Substitutions in a nanobody designed against OmpA from Myroides guanonis

The surface covered by the binder consisted mainly of beta strands and adjoining loops in the outer membrane protein OmpA from Myroides guanonis, and mixed hydrophobic side chains with charged ones and exposed backbone. The binder was a 113-residue nanobody (VHH). All structures and changes in binding described here were computed, and none was measured.

Target sequence: MKQLQQVIATLFVLVTTMVSAQGPSVTLKGKVYDKESQEGIEQAEIRLYDNKGSVLTTVITNSIGEYQLELESEEKRFKVEAKAKDYNQAEVLIDKSKQGLVVDFGLYRQVLPIEKSHLPTIYFDFDSSFLTEKAKEELKQVVSFMNTNPTVKVRVNAHTDTRGSSDYNDWLSSRRAARVKKWLIENGGIEKERIEELYFGKTQLSNSCKDGILCSKEQHQENRRCDFEIVTR

Starting nanobody sequence: QVQLQESGGGLVQPGGSLRLSCAASGTASLSSNVGWYRQAPGKERELVASIARGYAIAYAESVEGRFTISRDNVKNTLYLQMNSLKPEDTAMYYCRDIGRSSWGQGTQVTVSS

Predicted starting complex, target first:
Amino acid sequence: MKQLQQVIATLFVLVTTMVSAQGPSVTLKGKVYDKESQEGIEQAEIRLYDNKGSVLTTVITNSIGEYQLELESEEKRFKVEAKAKDYNQAEVLIDKSKQGLVVDFGLYRQVLPIEKSHLPTIYFDFDSSFLTEKAKEELKQVVSFMNTNPTVKVRVNAHTDTRGSSDYNDWLSSRRAARVKKWLIENGGIEKERIEELYFGKTQLSNSCKDGILCSKEQHQENRRCDFEIVTR
Amino acid sequence: QVQLQESGGGLVQPGGSLRLSCAASGTASLSSNVGWYRQAPGKERELVASIARGYAIAYAESVEGRFTISRDNVKNTLYLQMNSLKPEDTAMYYCRDIGRSSWGQGTQVTVSS
């Protein structure tokens, strides 16, 4: 009799102390999609983090790349991360709102593993600093790599073949580097601080076609180039 | 250090449009995570839209489909295109570099007939 009464009294105390007000929930919804094809990505993970880096919730996108979750935390700021197999991840910092939020993520497919990635060399026509269509295709690979590796900084190294004066070739290679950098910024959306540029004129040939050597058109073409170095990871 | 200056606010009739600009200057560029906030009189400051590295874009549900955030990394400038404006959009609008925790001075938007 005494133990039953103490258990009942304890349960009443626990029940009354368990009644608490919860803060309002806010809906966060949106889409995860392939940035190039614009198609939704199925089974992408959306992870919500608090400001201490702890995962608050994880949801999965549906067959058309849509997701929805409820923000029930009292935290004022969240990190929202999207991940999918074979894609880069993306994240955004958002402040909690009293109204619902729509958050969309455009992901790029990972093209090559990092340890096997070699940034392409791009080539130029004779006496030109304009990007060819082939060069633009190669530059899309550089963009994909830098988006997959968001802390990476690269250096563009521009060169010429041996024909013409050193002063002219310094100028021409500087224009080649500048056009590559501009294209990466404007078409690739890469932050300008992630791109250094250097130019070498005709001082760093990739073959033996120095002054005084008779070389084929193809050998000269090998020198009309920009290559890339990884400066910061 | 980044310094932020908003422009493009003003008085507009319901259904009208405005384009806000936020020019960034100083020793650093805008971070990858930047956005627009607003504060109506007597209300808390709220997120309107943000844009982040990896092309993540967030909108408050009340402005989704009417407002468009964009950035120009060459000009180091953030934009907000506001279409189909409503009286409830009346507020002081602030640019924020979220990654640096920096705020602009604000620009007033008033939607009134």

Residues were numbered sequentially along each chain, not by an antibody convention. In the starting model, the nanobody's CDR2 ran alongside target residues V102 to F105, while CDR1, CDR3 and the framework reached target L93, D95 and Q99. Each mutant carried one nanobody substitution and was compared with the best design so far.

The first mutant, S32K, replaced a CDR1 serine that had no stable contact with the target. Its predicted binding was much weaker than that of the starting design. The complex could not be modelled reliably, so the cause was unclear, although a long, charged side chain may have been hard to accommodate here.

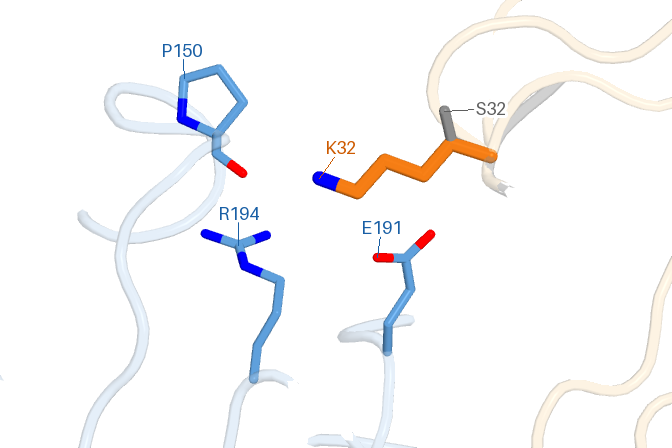
S32K is shown with target P150, E191 and R194, with the old side chain in gray, the new one in orange and target residues in blue. These views use one predicted model apiece and draw its polar contacts as dashes; the discussion ignores those that don't recur across predictions.

I57D altered a CDR2 residue whose backbone was hydrogen-bonded to that of target D104. It was predicted to be highly detrimental to binding, and no dependable binding geometry emerged. Aspartate may have been repelled by the acidic D104, and it is also a poor strand former.

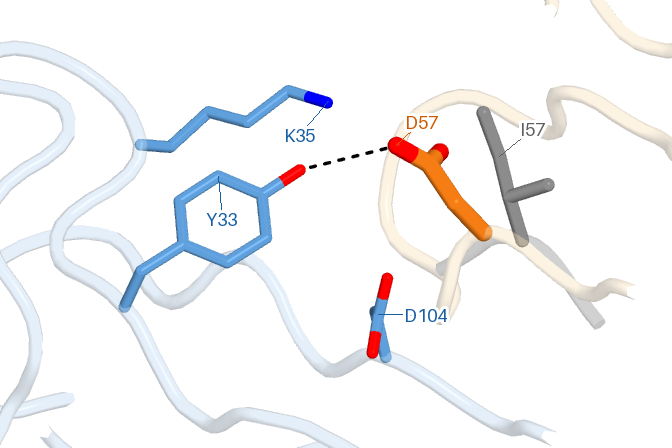
I57D is shown with target Y33, K35 and D104.

Y59A removed the aromatic ring from a CDR2 residue that paired with target V102 through the backbone. The substitution made the modelled interaction far weaker and left the nanobody's placement uncertain. Alanine can form the same hydrogen bond, so the side chain probably mattered indirectly, perhaps by supporting the strand.

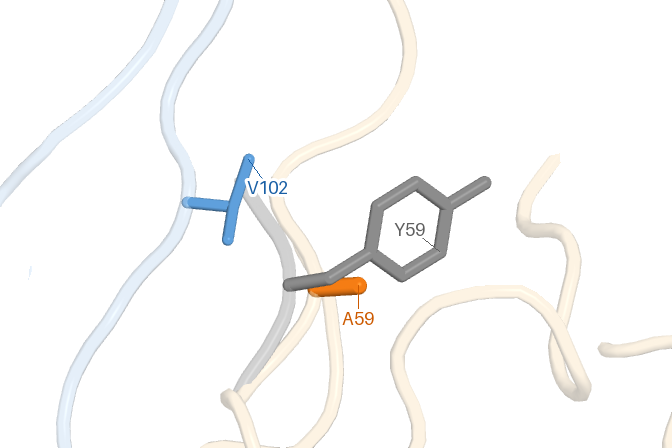
Y59A is shown with target V102.

A56Y enlarged a CDR2 alanine that rested against target V92 and F105. Compared with the starting design, the mutant was expected to bind much more weakly. No credible arrangement of the complex was found, plausibly because the ring did not fit the space that had held a methyl group.

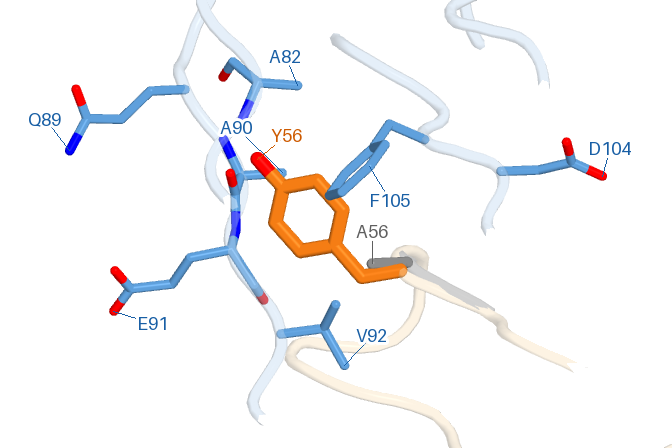
A56Y is shown with target residues including A90, V92 and F105.

A56P put proline at the same position against target V92 and F105. This was judged likely to be very harmful to binding, and the docking was again uncertain. Proline restricts the backbone and lacks an amide hydrogen, which may have distorted CDR2 just where it began to pair with the target.

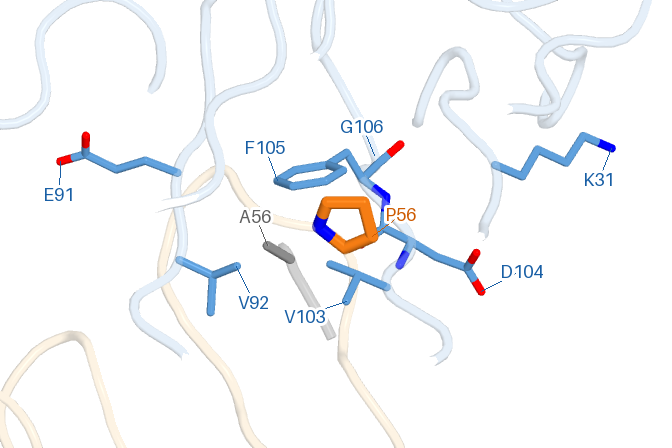
A56P is shown with target residues including V92, D104 and F105.

S29T added a methyl group to a CDR1 serine with no persistent target contact. The predicted interaction became neither appreciably stronger nor weaker. The threonine only grazed target W171, apparently too little to matter, and the starting sequence remained the best design so far.

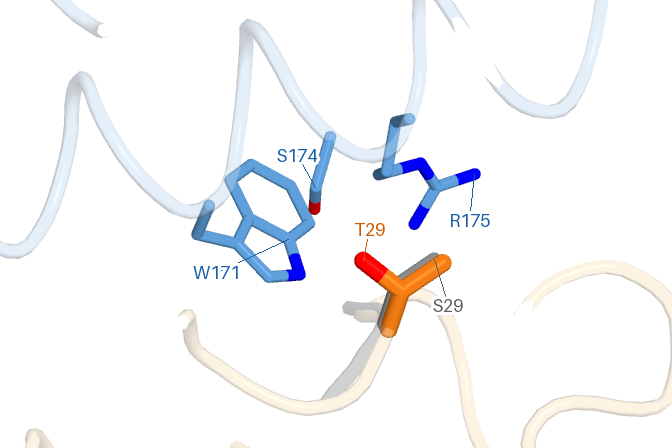
S29T is shown with target W171, S174 and R175.

G54Y introduced a ring at a CDR2 glycine that did not consistently touch the target. Computed binding was far weaker than for the starting design, and the model gave no trustworthy contacts to explain it. The loop may have needed the backbone freedom of glycine, or lacked room for tyrosine.

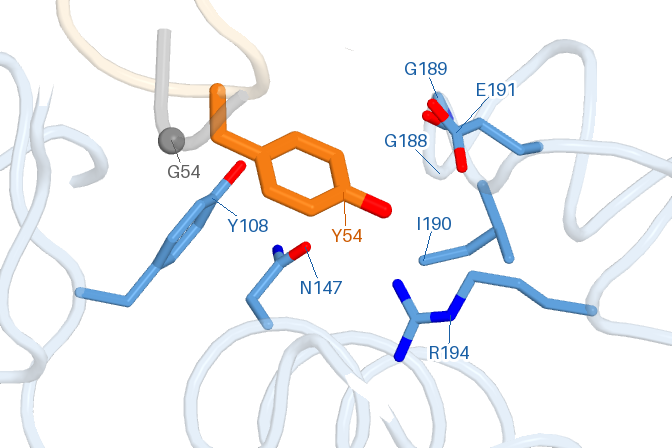
G54Y is shown with target residues including Y108, G189 and R194.

N33Q lengthened a CDR1 side chain that lay against target L93 and hydrogen-bonded to its backbone. It was predicted to benefit binding. Glutamine kept both interactions and also reached target V92, although a salt bridge between nanobody E44 and target K98 disappeared. The extra methylene probably improved packing on the strand. N33Q was carried forward in the new best design.

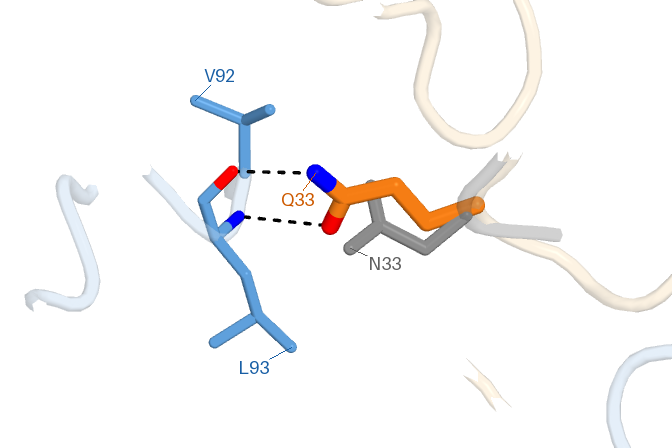
N33Q is shown with target V92 and L93.

Q33M replaced that glutamine, which touched target V92 and L93 and bonded to the L93 backbone, with a nonpolar residue of similar length. The substitution left the expected strength of the interaction about the same. Methionine lost the hydrogen bond but lay along target E91, V92 and L93, and nanobody L47 came into contact with target I94. The added packing may have offset the missing bond. Glutamine was retained.

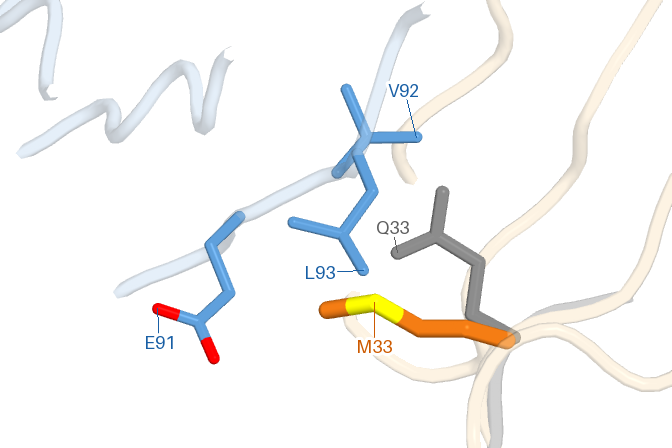
Q33M is shown with target E91, V92 and L93.

Q33W placed a large, rigid ring where glutamine met target V92 and L93. Against the best design so far, predicted binding was much weaker. Tryptophan touched only L93 and made no hydrogen bond to it. Nanobody R53 gained a salt bridge with target E91, while nanobody E61 lost a backbone hydrogen bond to target Q99. The ring was probably too bulky to follow the strand as glutamine and methionine had.

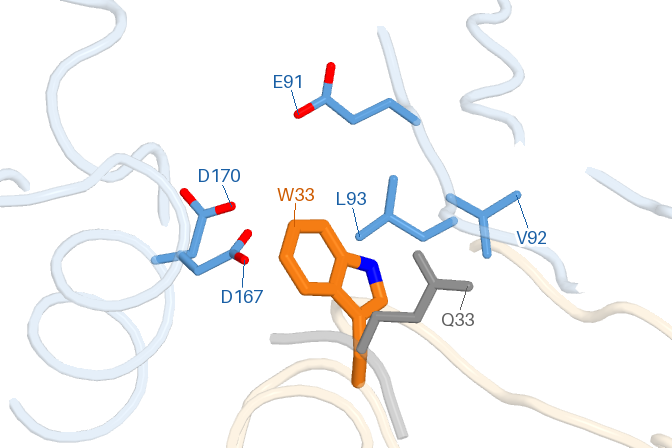
Q33W is shown with target residues including E91, V92 and L93.

I57T exchanged the isoleucine paired with the backbone of target D104 for a smaller, polar residue. The model indicated that it was likely to help binding. The pairing persisted and the nanobody shifted, so that its Q33 and S50 bonded to the backbones of target E91 and L93, respectively, and its L47 met target I94. Unlike aspartate, threonine is uncharged and keeps the strand-favoring beta branch, and its hydroxyl may have suited the polar surroundings. The best design so far now contained N33Q and I57T.

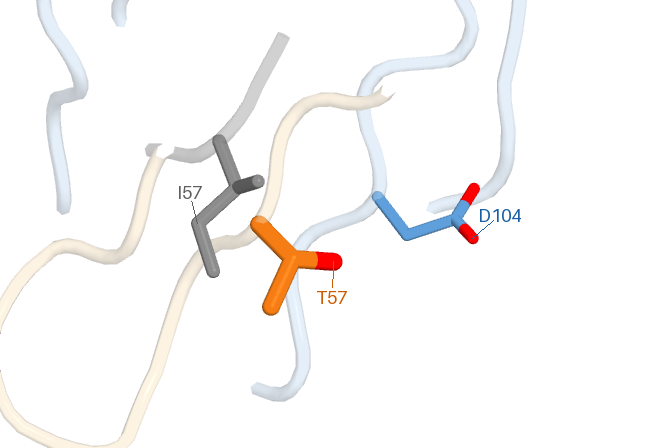
I57T is shown with target D104.

Q33R brought a positive charge to the glutamine that now bonded to the backbones of target E91 and L93 and contacted V92 and L93. It greatly weakened the predicted interaction. Despite the nearby acidic E91, no reliable complex was obtained. Arginine may have been too long, or its charge too costly to bury against the hydrophobic residues.

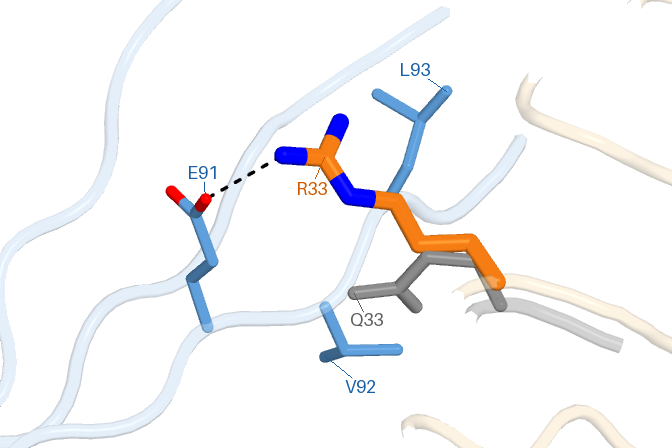
Q33R is shown with target E91, V92 and L93.

Y59V substituted valine for the tyrosine paired with the backbone of target V102. Its computed binding was roughly equivalent to that of the best design so far. The backbone bond survived a shift in the nanobody's position. That shift removed a contact of nanobody N73 with target G189 and a salt bridge of nanobody R100 with target E193, but also separated the like charges of nanobody R53 and target R194. Valine and tyrosine both favor strands more than alanine does, which could explain the contrast with Y59A, although that mutant had a different parent. Tyrosine was kept.

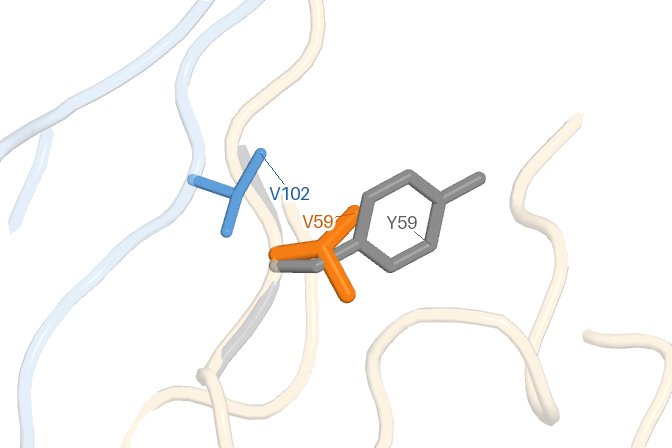
Y59V is shown with target V102.

A56I put a branched hydrophobic residue in place of the alanine against target V92 and F105. It was predicted to be strongly detrimental to binding. Isoleucine kept those contacts and added target A90, but the nanobody moved and lost the interactions of its Q33, L47 and S50 with target E91, I94 and L93, respectively. The added bulk seemed to disturb the fit of the surrounding interface.

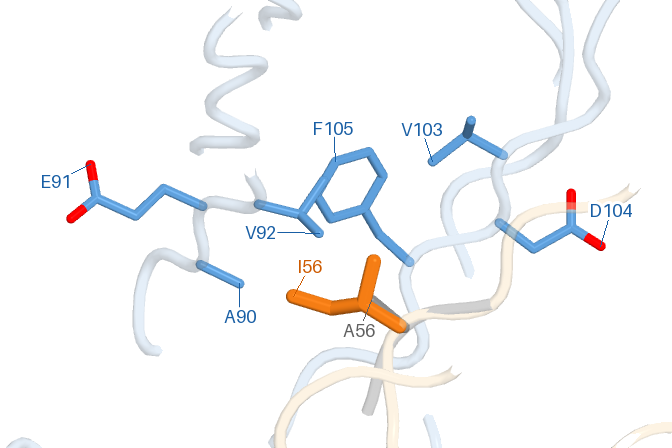
A56I is shown with target residues including A90, V92 and F105.

A58V enlarged a CDR2 alanine that touched target V103. Relative to the best design so far, it made the modelled interaction stronger. Valine contacted target V92, I94, L101 and V103, probably filling a hydrophobic hollow that alanine had left partly empty. The gain came despite a shift that cost the hydrogen bond from nanobody Q33 to target E91 and the packing of nanobody Y37 and L47 against target D95 and I94, respectively. A58V was carried forward alongside N33Q and I57T.

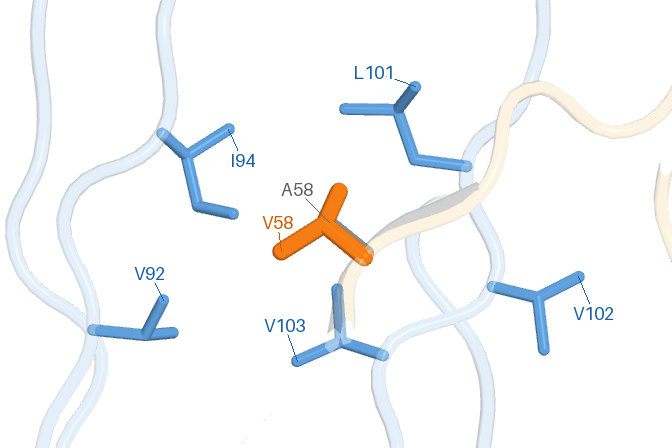
A58V is shown with target V92, I94, L101, V102 and V103.

A56M gave the position facing target V92 and F105 a long, flexible side chain. Predicted binding was much weaker than for the best design so far. Methionine also reached target A90, but the nanobody shifted, its A52 left target V92, and its E61 lost the backbone bond to target Q99. Together with the tyrosine, proline and isoleucine mutants, this suggested that the site had little room for anything larger than alanine.

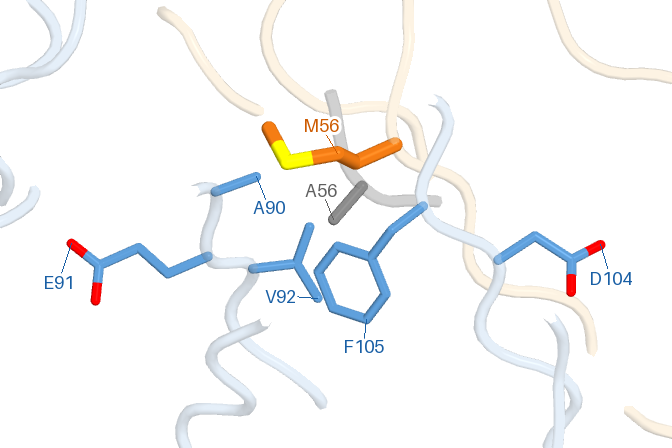
A56M is shown with target residues including A90, V92 and F105.

The best design overall combined N33Q, I57T and A58V. Its interface was modelled with confidence, and it was predicted to bind far more strongly than the starting nanobody.

Final nanobody sequence: QVQLQESGGGLVQPGGSLRLSCAASGTASLSSQVGWYRQAPGKERELVASIARGYATVYAESVEGRFTISRDNVKNTLYLQMNSLKPEDTAMYYCRDIGRSSWGQGTQVTVSS

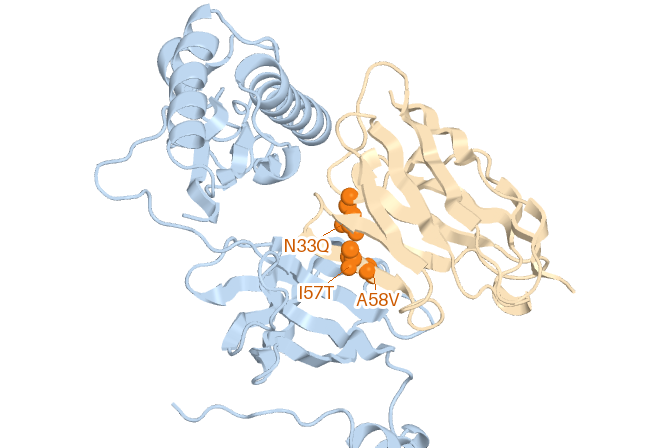
The final complex is shown with the target in pale blue, the nanobody in pale orange and the side chains changed by N33Q, I57T and A58V as orange spheres.

Overall, the predictions favored a binder that paired backbone to backbone with the target, with nanobody Y55, T57, Y59 and E61 bonded to target G106, D104, V102 and G100, respectively. Along this stretch, they favored an uncharged strand former at nanobody position 57, preferably threonine, and tyrosine or valine at 59. The hydrophobic target surface around V92 called for closely matched sizes, with alanine at nanobody position 56 and valine at 58. At nanobody position 33, a flexible, neutral side chain of medium length, glutamine or methionine, suited target V92 and L93. Polar contacts, untested by substitution, completed the interface: nanobody Y37 and R96 with target D95, nanobody E46 and S62 with target Q99, and nanobody E61 with target K29. In the nanobody, the predictions argued against lysine at 32, tryptophan or arginine at 33, tyrosine at 54, proline or bulkier residues at 56, aspartate at 57 and alanine at 59.